# Mutating a nanobody against a Cellvibrionaceae DNA methyltransferase

The nanobody covers a mostly helical surface of a DNA methyltransferase from Cellvibrionaceae, where tryptophan and leucine side chains lie among charged and polar ones.

Target sequence: MTLPSSLAPFSQRVITLLQSVPYGRVATYGAIAAAAGSPRAARQVVRLLHACSDKYQLPWHRIVNRDGEIVLSDEASRWRQARLLEAEGVSVDARGRVDLPRFGWQPPG

Starting nanobody: QLQLVESGGGLVQAGGSMRLSCAASRNIANYEMGWHRQAPGKQRELVAKIDVTIPDYADSVKGRFTISRDNTKNTVYLQMNSLKVEDTAVYYCAAIPFLSERQYWGQGTQVTVSS

Predicted starting complex, target first:
């Protein structure tokens, strides 16, 4: 999918990195932000996921916090993320955590 | 950008069965899918929805209708059994992406239940 040039460069890099997260693996918000060139911009990664996941078919369910936790604000979205991860073979524990040593993927850069 | 196209509607006698299909233009795994209906002179109402694997139904159709999805075919189904004249309506497929409030609609398919 070709990204429009009107998107900010950071947003373009984030979207490209998100699209790269492999099936059956997870990345953290912070690792995506850092690889996109702004290591302190994890909140902007969250905002892009909410604004752009439908438009660019982003694998938003593969993104967790630095502790491997599912942290979406509403219970339905947390439940959906867990079910989507389990369908890919990624185990989610009772607290909503993914084992990052086992399933983590480090974005390039 | 998601497009939904319903099919399978038509005329059916009361007590009969009918299966509606909704073909999506792209993968639907990240969408809550549903069926709504609108009878003449009435407001559009939710009939059934399916959130990942969990269905939910309007009281008027519980036990008679079954929603299902096949993500490999990008298709959602509504199996309608024990049809009643009051089920006569245009049936619309709907999709809500996870993490979004945007809702996509199909064009609708007519279901007519004759007595």
């Amino acid at each position: 999918m070709t990204l429009p040039s009107s998107l900010a460069p950071f947003s373009q890099r984030v979207i490209t990195l998100l699209q790269s997260v492999p099936y059956g693996r997870v990345a953290t918000y912070g690792a995506i932000a850092a690889a996109a060139g702004s290591p302190r911009a994890a909140r902007q990664v969250v905002r892009l996921l909410h604004a752009c996941s439908d438009k660019y078919q982003l694998p938003w369910h593969r993104i967790v916090n630095r502790d491997g936790e599912i942290v979406l604000s509403d219970e339905a979205s947390r439940w959906r993320q867990a079910r989507l991860l389990e369908a890919e073979g990624v185990s989610v524990d009772a607290r909503g955590r993914v084992d990052l040593p086992r399933f983590g993927w480090q974005p390039p850069g | 950008q998601l497009q939904l196209v319903e099919s399978g509607g038509g005329l059916v006698q009361a007590g009969g069965s009918m299966r509606l299909s909704c073909a999506a233009s792209r993968n639907i795994a990240n969408y809550e899918m549903g069926w709504h209906r609108q009878a003449p002179g009435k407001q559009r109402e939710l009939v059934a929805k399916i959130d990942v694997t969990i269905p939910d139904y309007a009281d008027s159709v519980k036990g008679r209708f079954t929603i299902s999805r096949d993500n490999t075919k990008n298709t959602v189904y509504l199996q309608m059994n024990s049809l009643k004249v009051e089920d006569t309506a245009v049936y619309y497929c709907a999709a809500i992406p996870f993490l979004s409030e945007r809702q996509y609609w199909g064009q609708g398919t007519q279901v007519t239940v004759s007595s």

The surface includes the target's helical residues H50, D54, W60, H61, W79, R80 and L84, along with a loop spanning Q57 to P59. Numbering is sequential along each chain and follows no antibody scheme. Every mutation is in the binder, within its binding loops (CDR1 to CDR3), and each round starts from the best design so far. All structures and outcomes here are computed predictions, and none has been measured.

## Round 1

R26Y replaces a CDR1 arginine that forms a salt bridge with target D54, hydrogen-bonds to its backbone and rests against Q57. The mutation is predicted to weaken binding. Tyrosine retains only the Q57 contact, so the likely cost is the uncompensated loss of the bonds to D54.

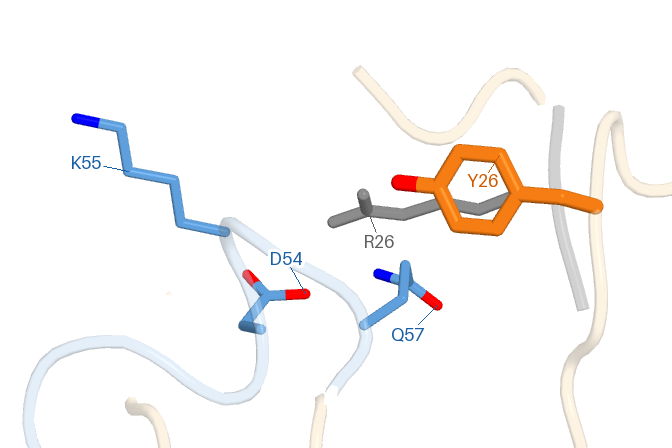
R26Y beside target D54, K55 and Q57, with the old side chain gray, the new one orange and target residues blue. Only one of the repeated predictions is pictured each time, with dashes for its possible hydrogen bonds; the text follows the consensus of the predictions, so the two can differ.

## Round 2

F98I changes a CDR3 phenylalanine that lies against target W60, R80 and L84. It is predicted to be strongly deleterious. No reliable pose emerges, but a branched aliphatic side chain may be a poor substitute for a flat ring between tryptophan and arginine.

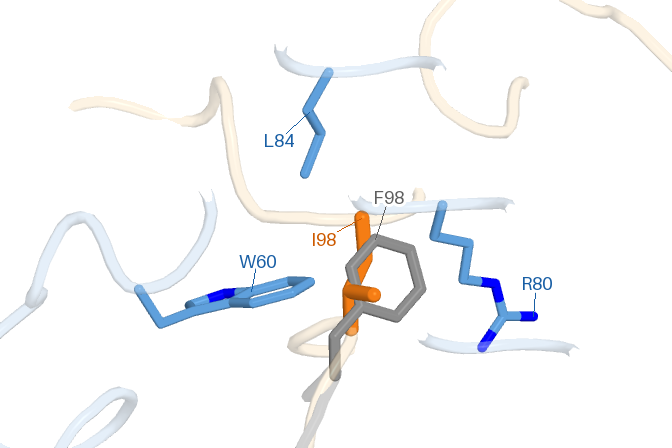
F98I with target W60, R80 and L84.

## Round 3

A29L alters a CDR1 alanine that grazes target L84, and L99V shortens a CDR3 leucine that rests on target W60. The pair is far inferior by the score. The binder cannot be placed with confidence, and this round alone cannot divide the effect between the mutations.

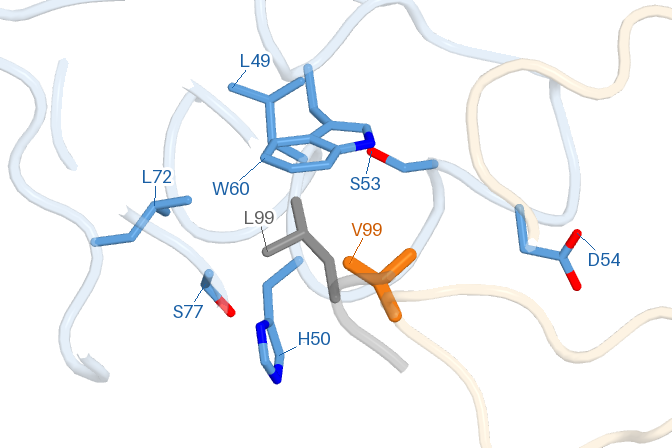
L99V among target residues including L49, H50, W60 and L72.

## Round 4

Y31R replaces a CDR1 tyrosine that hydrogen-bonds to target D54. Binding is predicted to weaken greatly, and the pose becomes uncertain. Although arginine could in principle pair with aspartate, the site may depend on a rigid ring holding a hydroxyl in place.

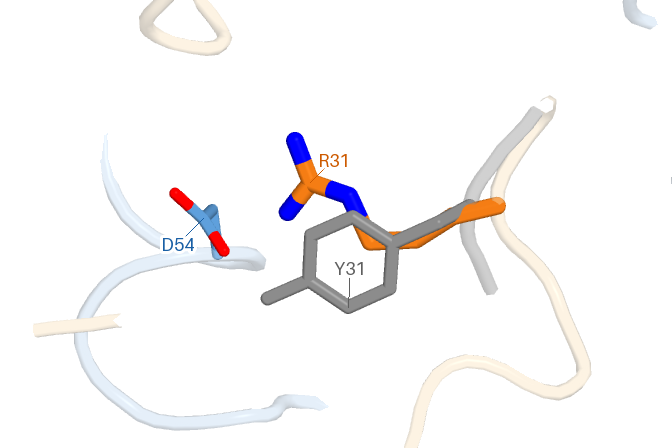
Y31R laid onto the earlier design's pose, beside target D54.

## Round 5

L99V now appears alone, shortening the leucine that contacts target W60. It is predicted to be strongly deleterious, again with no dependable pose. This mutation is therefore enough to produce a loss like that of round 3, probably because valine lacks leucine's reach. The effect of A29L remains unknown.

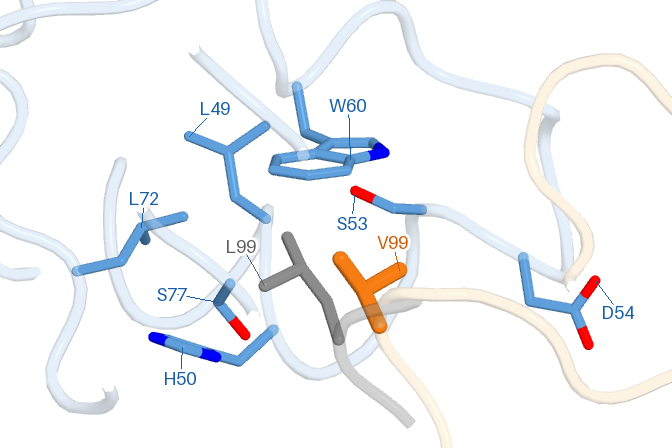
L99V with target W60 and nearby L49, H50 and L72.

## Round 6

L99N puts an amide in place of the same leucine next to target W60. The variant is far inferior by the score, and its binding geometry is unresolved. Asparagine resembles leucine in shape, which suggests that the position also needs a nonpolar surface.

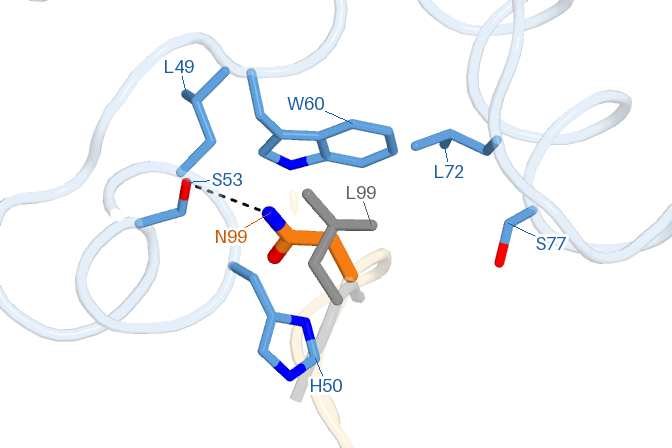
L99N near target L49, H50, W60 and L72.

## Round 7

R26T removes the arginine that engages target D54 and Q57, while N30W enlarges a CDR1 asparagine that only skims target L58, W60, H61 and L84. Together they are predicted to weaken binding. T26 keeps just a faint contact with Q57, whereas W30 spreads across Q57, L58, P59, H61 and L84. The added packing may fail to repay the lost D54 bonds, although neither mutation is tested alone.

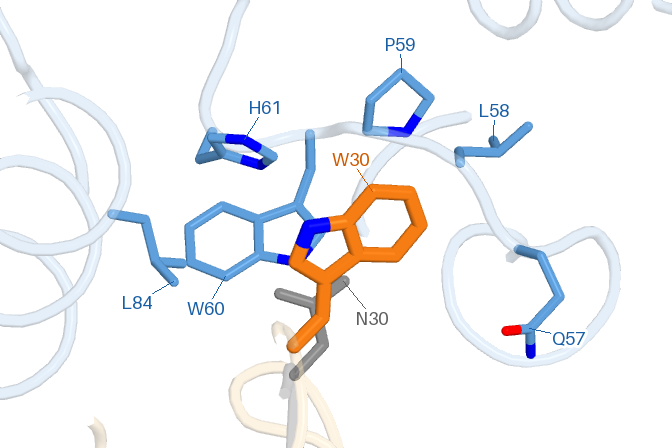
N30W with target Q57 through H61 and L84.

## Round 8

R26K exchanges the arginine at target D54 and Q57 for lysine, and F98H changes the ring lying against target W60, R80 and L84. The result is inferior by the score. K26 contacts Q57 but loses D54, while H98 retains the partners of phenylalanine. Elsewhere, binder N30 gains a hydrogen bond to target H61, and binder V52 gains packing with target R83 and L84. The missing salt bridge, the more polar ring or both may outweigh these additions.

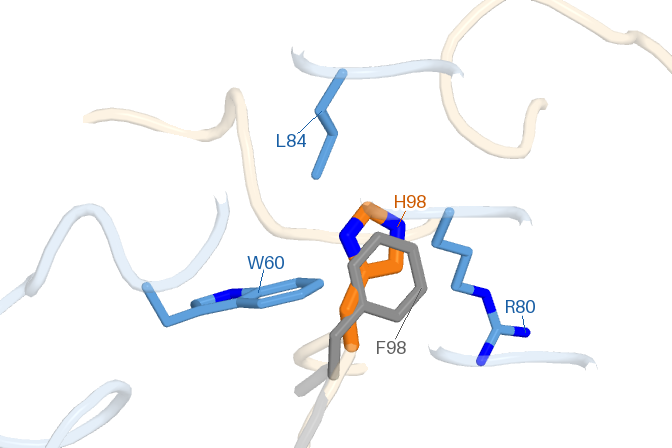
F98H beside target W60, R80 and L84.

## Round 9

N30P changes the asparagine lightly touching target L58, W60, H61 and L84, and Y31F removes the hydroxyl from the tyrosine bonded to target D54. The combination is predicted to be strongly deleterious and yields no trustworthy pose. Proline may distort CDR1, and phenylalanine cannot supply the hydrogen bond, but the effects cannot be separated.

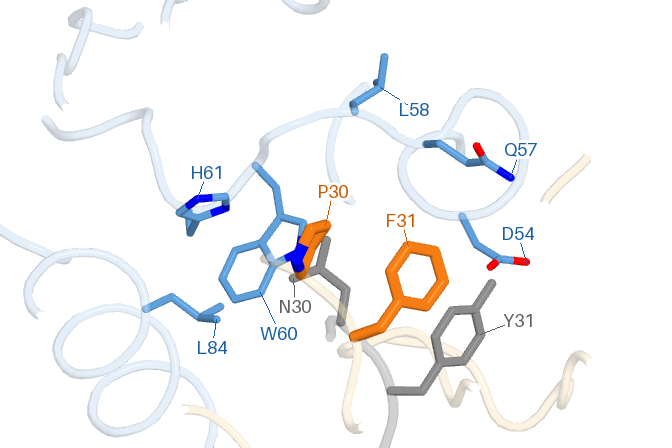
N30P and Y31F with target residues including D54, W60, H61 and L84.

## Round 10

P97D replaces a CDR3 proline that sits against target D54. The mutation is predicted to weaken binding sharply. The pose is uncertain, but repulsion between neighboring carboxylates and a loss of loop rigidity are both plausible causes.

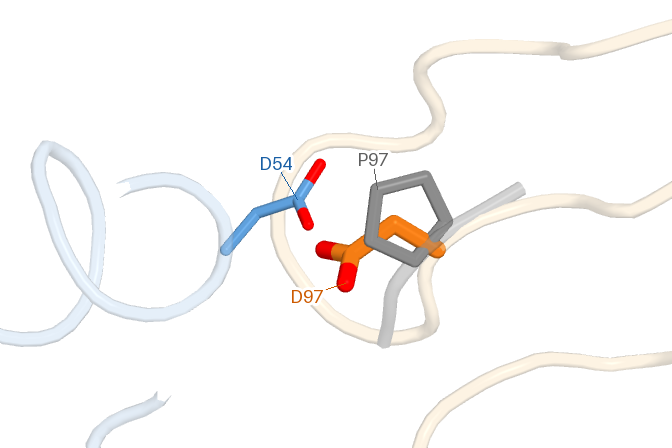
P97D next to target D54.

## Round 11

F98W enlarges the ring that meets target W60, R80 and L84. This design is far inferior by the score and has no reliable placement. Aromatic character is evidently insufficient, perhaps because the indole is too large for the space.

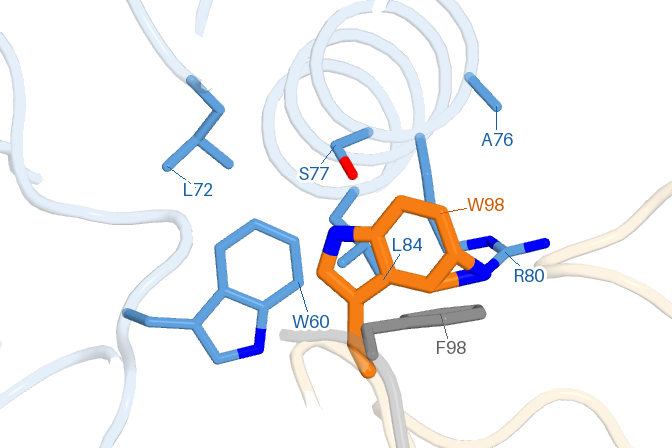
F98W among target residues including W60, L72, R80 and L84.

## Round 12

L99S substitutes serine for the leucine on target W60. The predicted effect is strongly deleterious, leaving the complex poorly defined. Serine is both short and polar, so it probably combines the drawbacks of valine and asparagine.

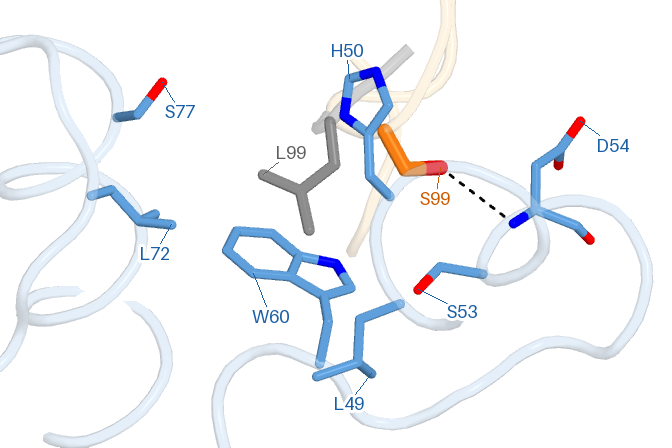
L99S with target L49, H50, W60 and L72.

## Round 13

F98M introduces a flexible, nonpolar chain where phenylalanine contacts target W60, R80 and L84. It is predicted to weaken binding, though less than isoleucine or tryptophan does. Methionine keeps W60 and R80 but loses L84. It may adapt to the space without matching the broad face of a ring.

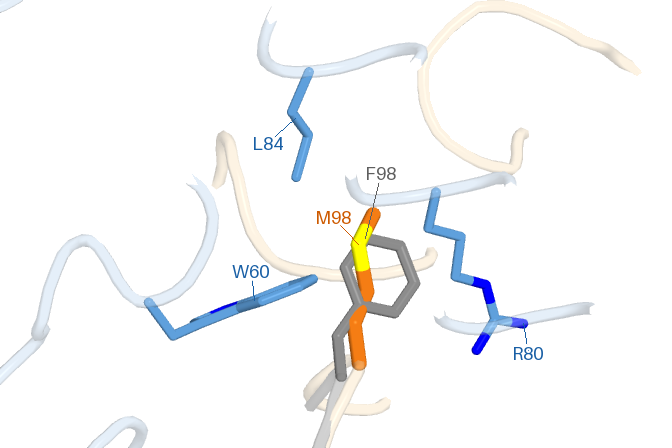
F98M near target W60, R80 and L84.

## Round 14

R26Q neutralizes the arginine that bonds to target D54 and leans on Q57. The variant is far inferior by the score and cannot be positioned confidently. Losing the charge near D54 probably contributes, but the contacts do not explain why glutamine fares worse than tyrosine. The starting nanobody remains the best design so far.

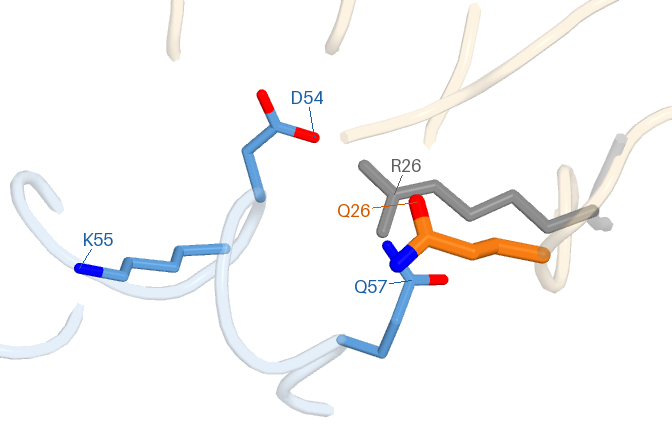
R26Q beside target D54, K55 and Q57.

## Round 15

N30L replaces the asparagine that brushes target L58, W60, H61 and L84. The mutation is predicted to be beneficial and is carried forward. L30 packs against H61 and L84, and binder T53 gains a hydrogen bond to target R83. A nonpolar side chain of similar size probably suits this largely hydrophobic patch better than an amide does.

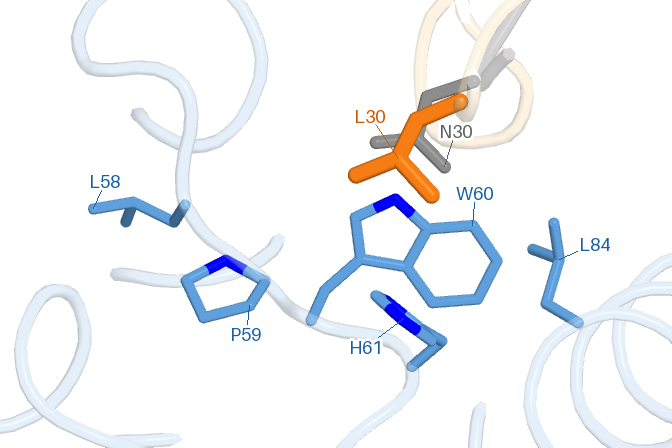
N30L with target L58, P59, W60, H61 and L84.

## Round 16

E101G removes the side chain of a CDR3 glutamate that has no consistent contact with the target. The variant is superior by the score and becomes the best design so far, retaining N30L. G101 only grazes target D54, but binder S100 gains a hydrogen bond to the backbone of target H50, while the bond from binder T53 to target R83 disappears. Glycine may let the loop settle closer, and removing a negative charge near D54 may also help.

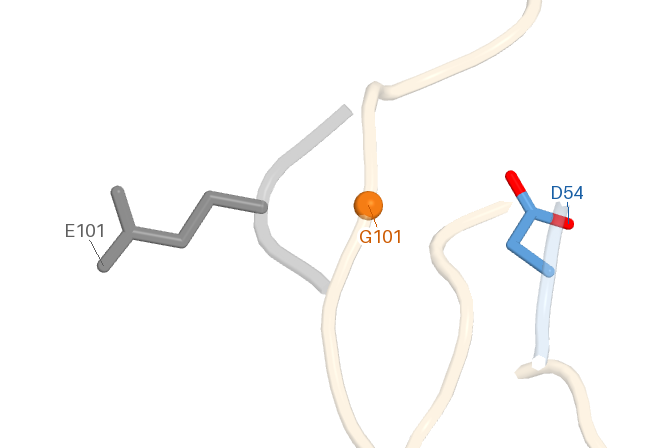
E101G near target D54, with the old binder laid onto the new pose.

## Round 17

L30I alters the leucine against target H61 and L84, and I54Q replaces a CDR2 isoleucine that now rests on target R83. The pair is predicted to be deleterious and is not kept. I30 contacts target Q57 instead of H61 and L84, and binder Q54 has no stable partner. Either loss of packing could account for the result.

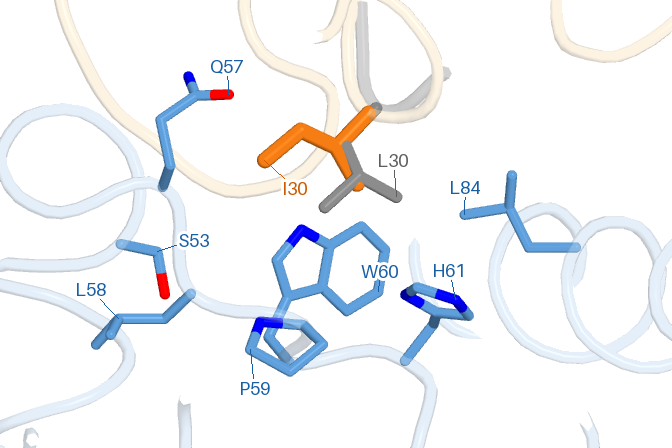
L30I among target residues including Q57, W60, H61 and L84.

## Round 18

R26S shortens the arginine that forms a salt bridge with target D54 and contacts Q57. Y104K replaces a CDR3 tyrosine that lies against the same aspartate and hydrogen-bonds to it. Together they are predicted to strengthen binding, and both join N30L and E101G.

S26 hydrogen-bonds to Q57, and K104 now supplies the salt bridge to D54. Binder L30, V52 and L99 gain packing with target W60, W79 and L49, respectively, although V52 loses target L84. Lysine plausibly takes over the arginine's role, which would explain why R26 is dispensable here but apparently not earlier. Neither mutation can be credited alone.

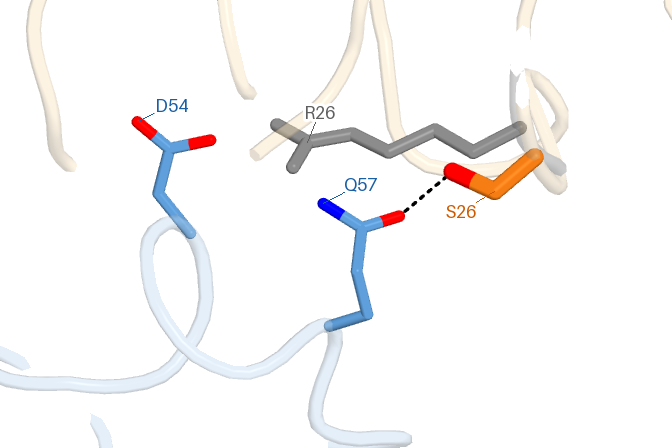
R26S with target D54 and Q57.

## Round 19

Y31Q replaces the tyrosine that now hydrogen-bonds to target D54 and Q57. It is predicted to weaken binding greatly and is discarded. No credible pose results. Glutamine, like arginine, can form hydrogen bonds, so the shape and rigidity of tyrosine probably matter too.

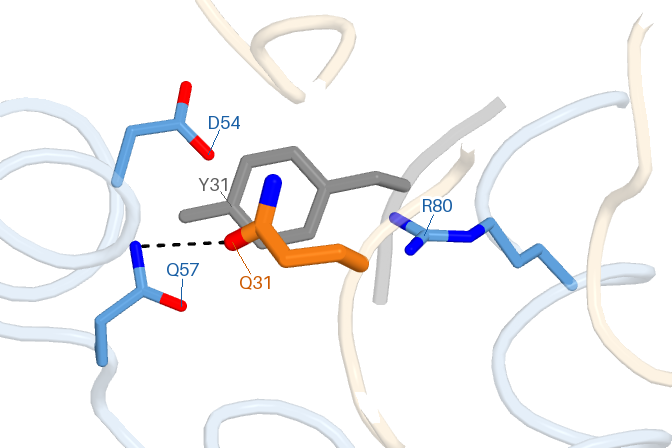
Y31Q beside target D54, Q57 and R80.

## The final design

The best design overall comes from round 18 and carries R26S, N30L, E101G and Y104K. It is far superior to the start by the score, and its interface is predicted with confidence.

Final nanobody: QLQLVESGGGLVQAGGSMRLSCAASSNIALYEMGWHRQAPGKQRELVAKIDVTIPDYADSVKGRFTISRDNTKNTVYLQMNSLKVEDTAVYYCAAIPFLSGRQKWGQGTQVTVSS

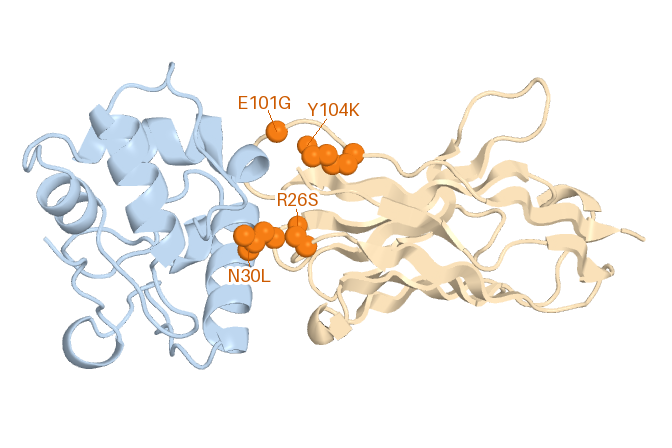
The whole final complex, with the target pale blue, the binder pale orange and the side chains that differ from the start as orange spheres.

## What this target wants from a binder

The predictions favor closely fitted nonpolar side chains around target W60. Binder F98 meets W60 and R80, L99 meets L49, H50, W60 and L72, and L30 meets W60, H61 and L84. Phenylalanine is preferred at 98 over larger or aliphatic alternatives, leucine at 99 over shorter or polar ones, and leucine at 30 over asparagine.

Around target D54 and Q57, they favor a hydrogen-bonding tyrosine at binder position 31, proline at 97 and a positive charge that reaches D54. That charge can come from R26 or, in the best design, from K104, with S26 bonding to Q57. Glycine is preferred to glutamate at 101 and accompanies a bond from binder S100 to the backbone of target H50. In CDR2, D51 pairs with target R80 while V52 and I54 cover target W79, although no round isolates their contributions.

The predictions disfavor acidic side chains near target D54, removal of its salt bridge without a replacement, and even conservative substitutions at binder F98 and L99. Every variant that gives up binder Y31 is also predicted to bind much more weakly.